Mutating a nanobody against a CHASE3 domain-containing protein

The target is a CHASE3 domain-containing protein from Cytobacillus praedii: MTGTPVCWTKMFKSFLSFKDFKEDLMIESDGIRGYLLSGDSIYLTDYDMARKRLHQRIEELMKTTVDNDAKQIVTELRNLHTNFEDISDSAIKFKITNNEAS

The starting nanobody binder, numbered sequentially like the target, is: QVQLVESGGGLAKPGGSLRLSCVATGTLSDHNFMGWYRQAPGKDRELVAEIGRGGRTKYADSVKGRFTISRDDAKNAVYLQMSDLKSEDTAVYYCNIDDITIYGGDLTYNSYWGQGTRVTVSS

Predicted complex (target, then binder):
Amino acid sequence: MTGTPVCWTKMFKSFLSFKDFKEDLMIESDGIRGYLLSGDSIYLTDYDMARKRLHQRIEELMKTTVDNDAKQIVTELRNLHTNFEDISDSAIKFKITNNEAS
Amino acid sequence: QVQLVESGGGLAKPGGSLRLSCVATGTLSDHNFMGWYRQAPGKDRELVAEIGRGGRTKYADSVKGRFTISRDDAKNAVYLQMSDLKSEDTAVYYCNIDDITIYGGDLTYNSYWGQGTRVTVSS
Repeated sequence: MTGTPVCWTKMFKSFLSFKDFKEDLMIESDGIRGYLLSGDSIYLTDYDMARKRLHQRIEELMKTTVDNDAKQIVTELRNLHTNFEDISDSAIKFKITNNEAS
Repeated sequence: QVQLVESGGGLAKPGGSLRLSCVATGTLSDHNFMGWYRQAPGKDRELVAEIGRGGRTKYADSVKGRFTISRDDAKNAVYLQMSDLKSEDTAVYYCNIDDITIYGGDLTYNSYWGQGTRVTVSS
């Protein structure tokens, strides 16, 4: 007997959380890419919605995760997402400011 | 609607240190950059340092390793720790916040500036 009911439940919840996180990352990335390629701000609706869901999921994980190793993984996800947001914001700013310059 | 108040400038000796502070009043979006620019007499304004919401920084080559930018989102504040000051750092330093609002597929860009704080480095 290798697993406990608590361990199984924890693994299942973690898998579902990463799957939802991946899906929202894909929506966020597709939205920002669509905006950068087209200049059409309609693509930013999906970007903004997915970004907010990811932020909420990460903060919920930070509150509910008690295992030190798991908490470190959630912290790394948080750092990765905030870095992605900074890069995305930089790209948006560059596009806005250089459209007027060129 | 957003106002920036700088402080912390003044006189320093070469090799000395100063810390600039800037506090924003009003509401900022989730998408902003905070930064510092400077302008010496007879020269163009130049970026000194910029920091994104996630902590990503950018520095002018002339200040790398000597200046450190940081932000405190709870206070809507940005800071510039200036170390190893040189006479060429003498300038008026301006706080800047670039705010990007994304709402319902609309995008608004606003650039806010402080009135400046003077830094003088003299031997």

All structures and binding effects here come from computation, not measurement.

The first variant mutates the binder with His31Ile + Gly52Phe + Tyr103Ser. His31 packs against the target's Tyr47 and hydrogen-bonds to its Arg51 and Asp89, Gly52 grazes its Asp86, and Tyr103 has no stable contact. Together the mutations have a roughly neutral influence on predicted binding, so the starting design remains the template for further changes. Phe52 packs on target Asp86, but Ile31 loses contact and the binder's Asp30 gives up its salt bridge to target Arg51. Gains and losses may cancel.

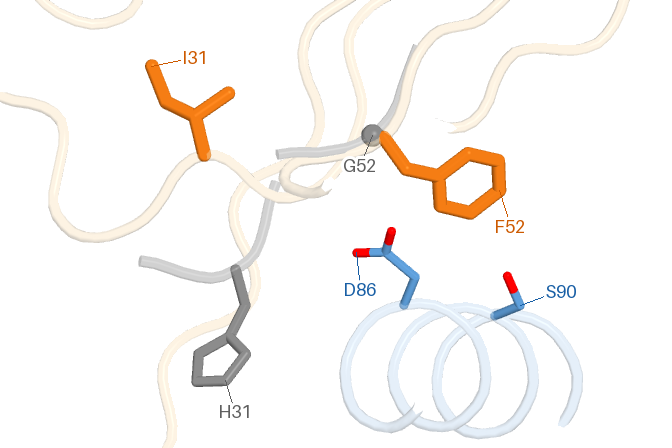
His31Ile and Gly52Phe near target Asp86 and Ser90, with the old binder overlaid on the new pose, old side chains gray, new ones orange and target residues blue. Dashes in these pictures mark polar contacts in a single prediction; the text follows the consensus of the predictions, so the two can differ.

Next comes Phe33Ile + Gly104Phe. Phe33 in CDR1 rests on the target's Asp89, Ser90 and Lys93, while Gly104 in CDR3 brushes its Thr45. As a result of the pair, predicted affinity increases, and this variant becomes the template. Ile33 keeps Asp89 and Lys93, the binder's Ile100 also reaches Asp89, and Phe104 still only brushes Thr45. The smaller residue at 33 may let the binder settle better, though neither mutation is tested alone.

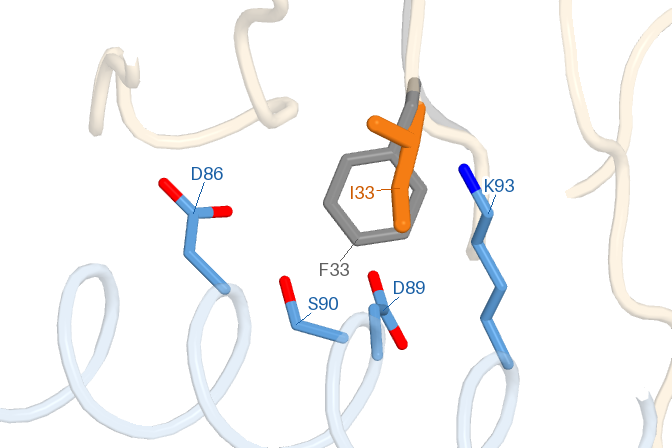
Phe33Ile beside target Asp86, Asp89, Ser90 and Lys93.

In Gly52Phe + Tyr103Ser + Asp106Ser, the old residues do little: Gly52 skims target Asp86, Asp106 skims target Ser41, and Tyr103 holds nothing steadily. For binding, the combination is predicted to be beneficial, and all three mutations join the template. Neither serine adds a contact, but Phe52 spreads across the target's Asp86, Asp89 and Ser90. Its ring plausibly covers helix surface that glycine leaves bare, perhaps helped by the earlier trimming at 33.

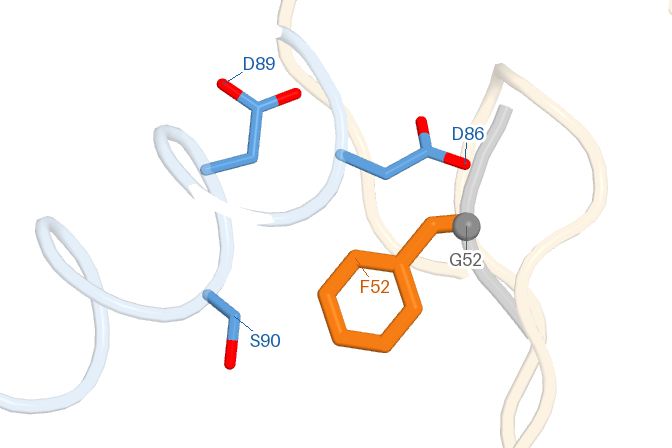
Gly52Phe beside target Asp86, Asp89 and Ser90.

Ile33Thr + Phe52Trp + Phe104Leu changes the two residues lying over the target's Asp89, along with Phe104 at the edge of its Thr45. These mutations strongly disfavor binding in the model, and the template stays. No reliable bound structure emerges. A more polar residue at 33 and a bulkier ring at 52 might disturb their shared patch.

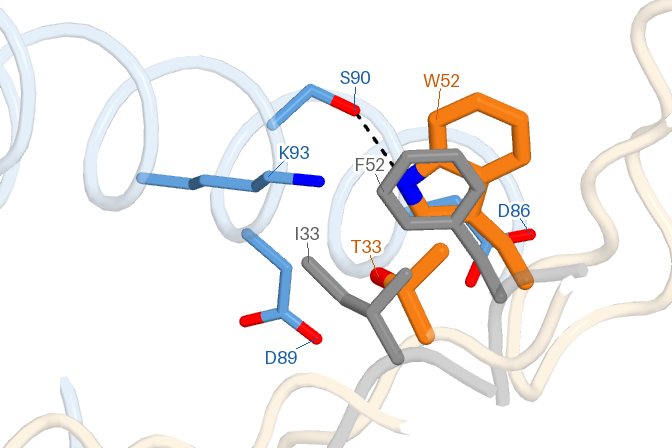
Ile33Thr and Phe52Trp with target Asp86, Asp89, Ser90 and Lys93.

Phe52Leu + Gly54Lys + Ile100Asp alters the CDR2 ring, a glycine whose backbone bonds to target Asp86, and an isoleucine packed on target Ile92 and Lys93. Predicted affinity falls sharply. The model cannot place this binder with confidence, so any cause is a guess, but a carboxylate beside the target's hydrophobic Ile92 could be costly.

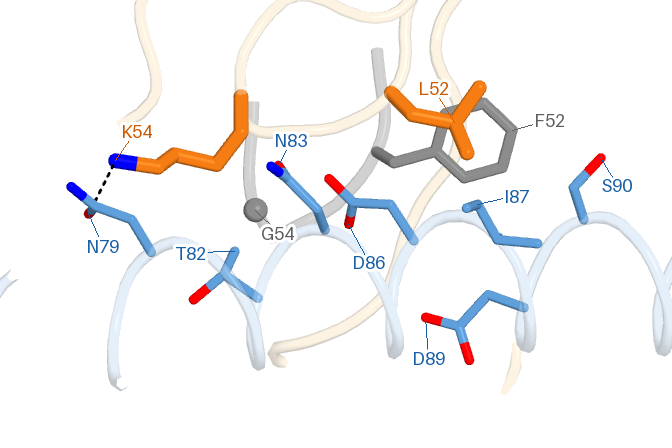
Phe52Leu and Gly54Lys near target Thr82, Asn83, Asp86, Asp89 and Ser90.

With His31Tyr + Phe52Thr, the binder swaps a histidine that now hydrogen-bonds to target Asp48 and Asp89, and the ring over target Asp86, Asp89 and Ser90. The pair is predicted to be very harmful, and the binding pose is uncertain. Threonine is probably too small to cover the same surface, although the tyrosine may also contribute.

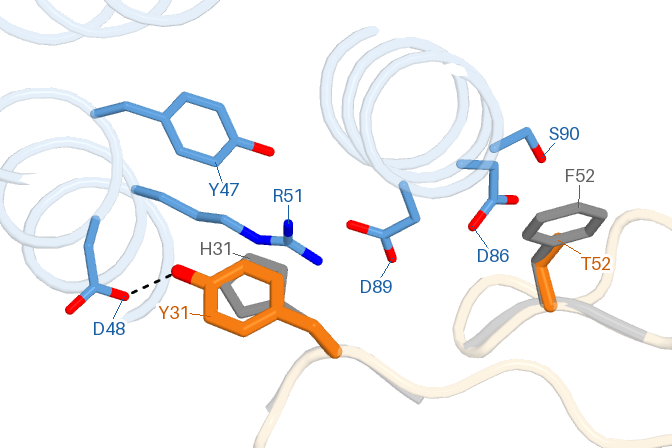
His31Tyr and Phe52Thr with target Tyr47, Asp48, Arg51, Asp86, Asp89 and Ser90.

Phe52Met + Gly55Ser + Arg56Trp lies entirely in CDR2. All three original residues contact the target's Asp86, and Arg56 also reaches its Asn83 and Ile87. The set weighs heavily against predicted binding and yields no dependable complex. Flexible methionine may be a poor substitute for a flat ring, and the other additions could crowd the loop.

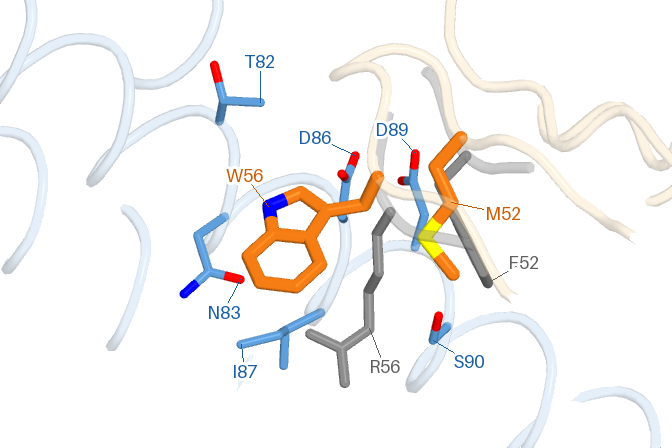
Phe52Met and Arg56Trp with target Asn83, Asp86, Ile87, Asp89 and Ser90.

In CDR3, Gly105Ser + Tyr109Thr replaces a glycine that bonds through its backbone to target Ser41 and Thr45, and a tyrosine lying on target Ile96 and Thr97. Computed affinity drops steeply. Ser105 still bonds to both partners, while Thr109 retains only Ile96. Losing the broad aromatic surface, or glycine's backbone freedom, could account for the drop.

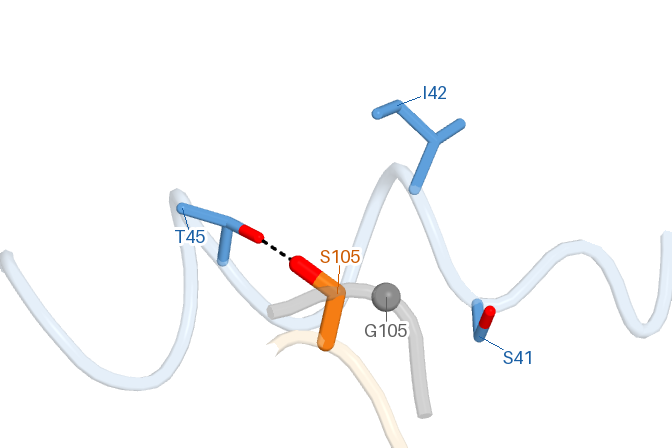
Gly105Ser beside target Ser41, Ile42 and Thr45.

Phe52Trp + Arg53His enlarges the ring over target Asp86, Asp89 and Ser90 and replaces an arginine that only grazes Asp86. The predicted effect is highly detrimental. Trp52 hydrogen-bonds to the target's Ser90 and Asp86 backbone but no longer packs on Asp89, and His53 remains peripheral. The new bonds may not repay a poorer fit, or the loss of positive charge near an acidic patch.

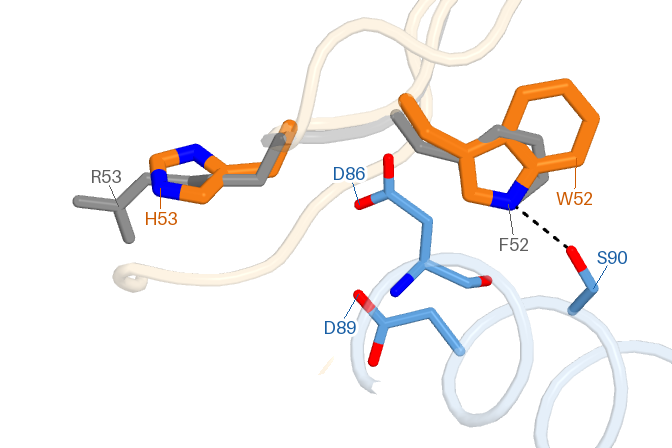
Phe52Trp and Arg53His with target Asp86, Asp89 and Ser90.

Asp30Asn + Ile33Glu + Ser106Asn involves the salt bridge to target Arg51, the packing on target Asp89 and Lys93, and a faint contact with target Ser41. These mutations strongly disfavor modelled binding. Asn30 loses contact, and Asn106 just reaches target Leu44. Glu33 pairs with Lys93, but the binder's Glu50 loses its own bridge to that lysine. The likely result is a traded salt bridge, less packing, and an extra negative charge near target Asp89.

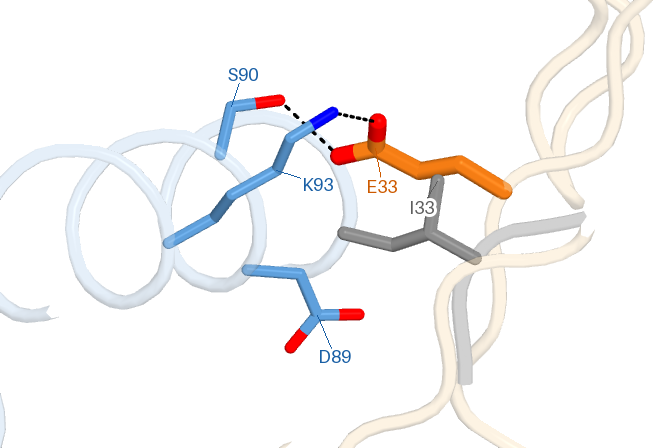
Ile33Glu beside target Asp89, Ser90 and Lys93.

Phe52Lys + Ile102Ser + Tyr109Arg acts on three packing sites: Phe52 around target Ser90, Ile102 on target Leu44, Tyr47 and Asp48, and Tyr109 on target Ile96 and Thr97. Expected affinity decreases greatly, and no convincing pose is found. Polar side chains presumably cannot replace so much nonpolar contact.

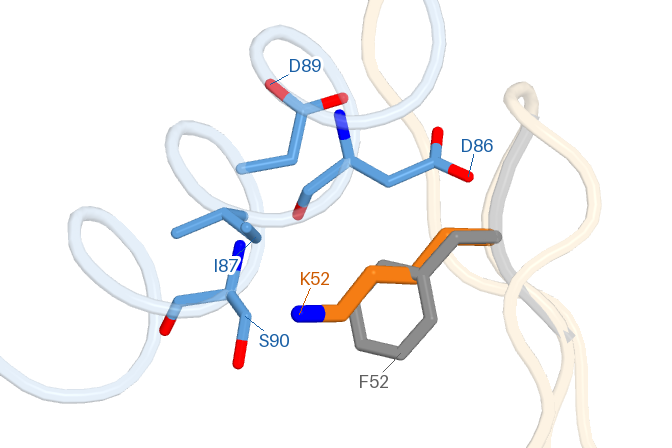
Phe52Lys overlaid on the template's pose, with target Asp86, Ile87, Asp89 and Ser90.

Asp30Thr + Ile100Leu changes the partner of target Arg51 and the residue packed on target Ile92 and Lys93. For binding, the pair is predicted to be harmful, so the template is kept. Thr30 hardly reaches Arg51, and Leu100 sits on Ile92 and target Asp89. The lost salt bridge or leucine's different branching might matter, but the contacts do not settle it.

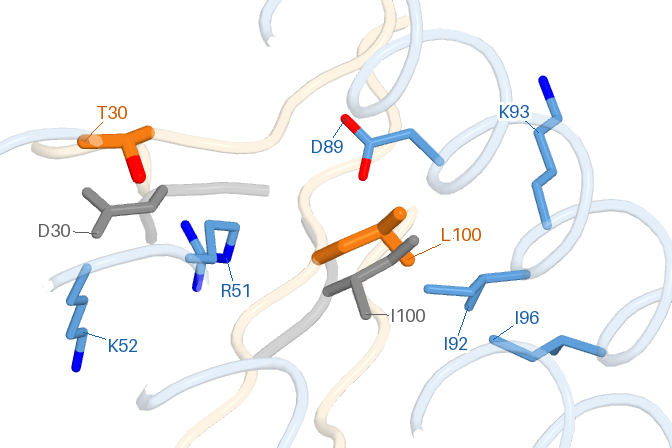
Asp30Thr and Ile100Leu with target Arg51, Asp89, Ile92 and Lys93.

Gly54Arg + Gly55His + Tyr109Ile replaces both glycines that bond to target Asp86, plus the tyrosine on target Ile96 and Thr97. The combination markedly disfavors predicted binding. The backbone bonds survive, and Arg54 gains a salt bridge to the target's Glu85 and contacts with its His55 and Thr82. However, the binder's Arg53 and Arg54 both sit near target Arg51, and Ile109 keeps only Ile96. Charge repulsion and reduced packing may outweigh the gains.

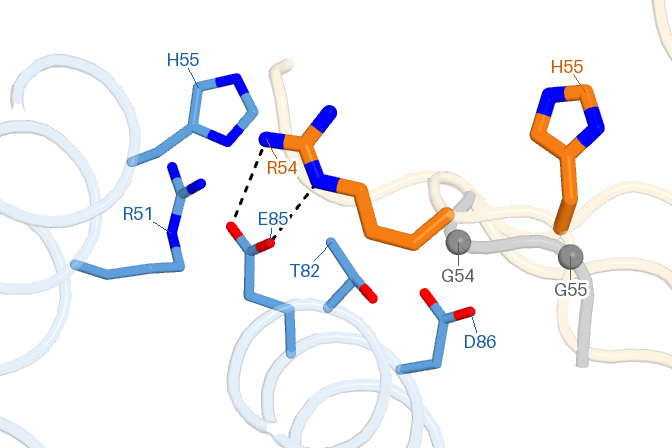
Gly54Arg and Gly55His with target Arg51, His55, Thr82, Glu85 and Asp86.

Phe52Ile + Gly55Ser again changes the ring and a glycine next to target Asp86. Predicted affinity is much lower, with no trustworthy pose. Hydrophobicity alone may not suffice at 52, or the turn may be more comfortable with glycine at 55.

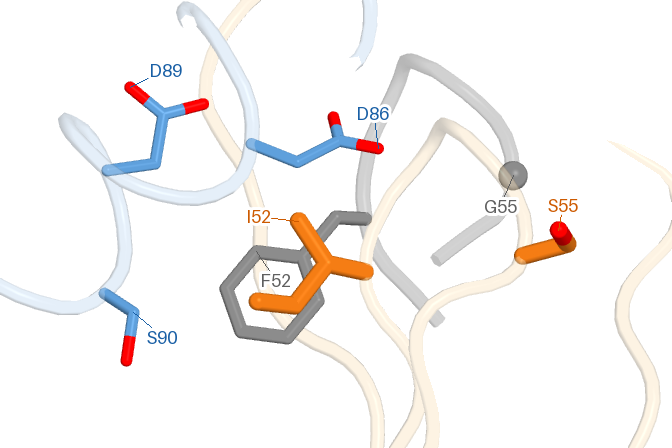
Phe52Ile and Gly55Ser with target Asp86, Asp89 and Ser90.

In Arg56Ser + Ser106Arg + Leu107Ala, Arg56 starts out against target Asn83, Asp86 and Ile87, Ser106 grazes target Ser41, and Leu107 nestles among target Tyr35, Leu44 and Ile96. The model finds the set very harmful to binding. Ser56 still bonds to Asp86 and Arg106 only brushes Leu44. Ala107 scarcely reaches leucine's partners, and the binder's Glu50 loses its bridge to target Lys93. An underfilled hydrophobic patch is a plausible cause.

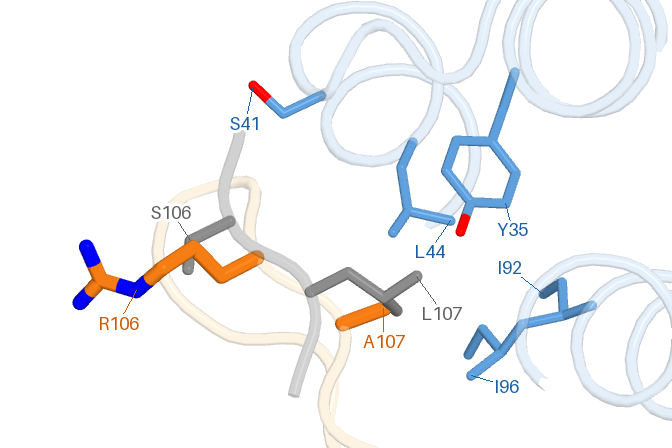
Ser106Arg and Leu107Ala with target Tyr35, Ser41, Leu44, Ile92 and Ile96.

His31Ile + Arg56Leu replaces the histidine bonded to target Asp48 and Asp89 and the arginine bonded to target Asn83 and Asp86. The pair favors predicted binding and becomes the template. Ile31 makes no lasting contact and the binder's Asp30 lets go of target Arg51, while Leu56 keeps the backbone bond and packing on Asp86. The binder's Asn32 now bonds to target Asp89, and its framework Tyr37 to target Lys93. This suggests a useful reseating of the binder, which cannot be credited to either mutation alone.

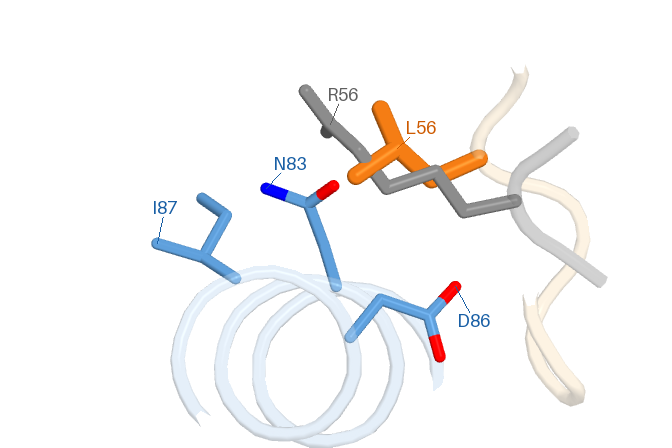
Arg56Leu beside target Asn83, Asp86 and Ile87.

Phe104Trp + Ser106Asn changes CDR3 residues that lightly touch the target, Phe104 at Thr45 and Asp48 and Ser106 at Leu44. Predicted affinity roughly holds, and the template is unchanged. Trp104 remains just as marginal and Asn106 has no stable partner, so both probably face mostly solvent.

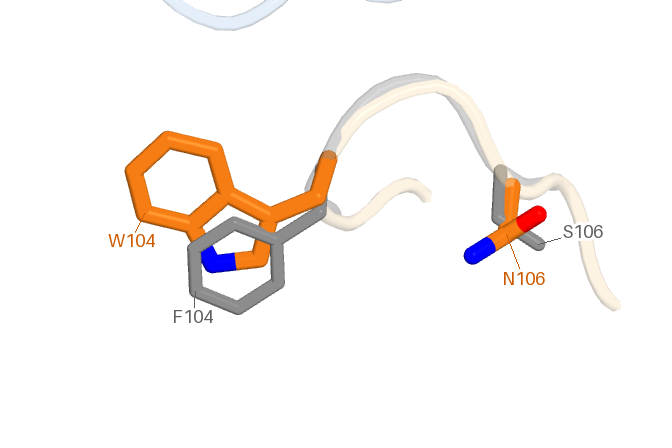
Phe104Trp and Ser106Asn, with no target residue close enough to be drawn.

Phe52Asn + Ile102His + Gly105His replaces the CDR2 ring, the isoleucine on target Leu44, Tyr47 and Asp48, and the glycine bonded to target Ser41. The predicted effect on binding is severely harmful, and the model finds no clear pose. Polar groups at two packing sites, with added bulk at 105, probably spoil the fit.

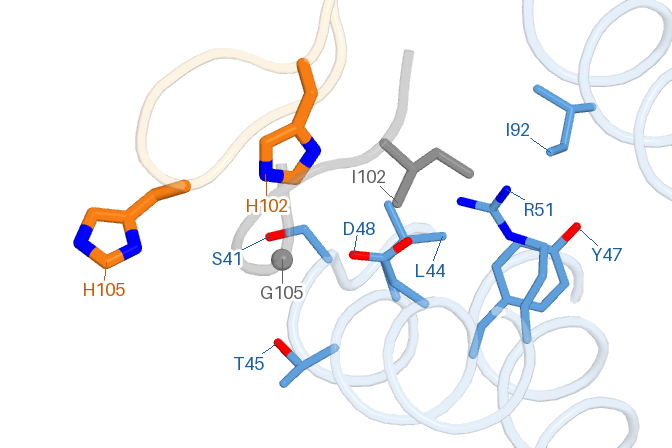
Ile102His and Gly105His overlaid on the template's pose, with target Ser41, Leu44, Thr45, Tyr47 and Asp48.

The best design carries His31Ile + Phe33Ile + Gly52Phe + Arg56Leu + Tyr103Ser + Gly104Phe + Asp106Ser. It is predicted to bind far better than the start, with moderate confidence in the interface.

Its sequence is: QVQLVESGGGLAKPGGSLRLSCVATGTLSDINIMGWYRQAPGKDRELVAEIFRGGLTKYADSVKGRFTISRDDAKNAVYLQMSDLKSEDTAVYYCNIDDITISFGSLTYNSYWGQGTRVTVSS

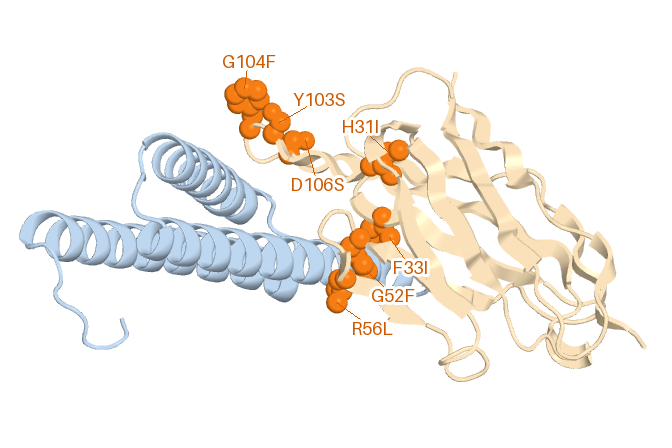
The final complex, with the target pale blue, the binder pale orange and side chains that differ from the start as orange spheres.

The predictions favor a binder that covers two helical patches. On the target's Asp86, Asp89, Ser90 and Lys93, they favor packing from Phe52, Ile33 and Leu56, with backbone bonds to Asp86 from binder positions 54 to 56. Polar partners complete this patch: the binder's Asn32 for Asp89, Lys58 for Ser90, and Tyr37, Glu50 and Asp98 for Lys93. On the target's Tyr35, Leu44, Tyr47, Ile92 and Ile96, they favor the large hydrophobic side chains of Ile100, Ile102, Leu107 and Tyr109, with Gly105 bonding to target Ser41. Binder positions 103, 104 and 106 make little contact, and a bond to target Arg51 appears dispensable.

Since mutations always come in groups, individual roles remain inferences. Still, the predictions argue against replacing Phe52, shrinking Leu107 or Tyr109, adding side chains to the glycines at 54, 55 and 105, putting polar or charged groups at 33, 100 or 102, and bringing positive charge close to the target's Arg51.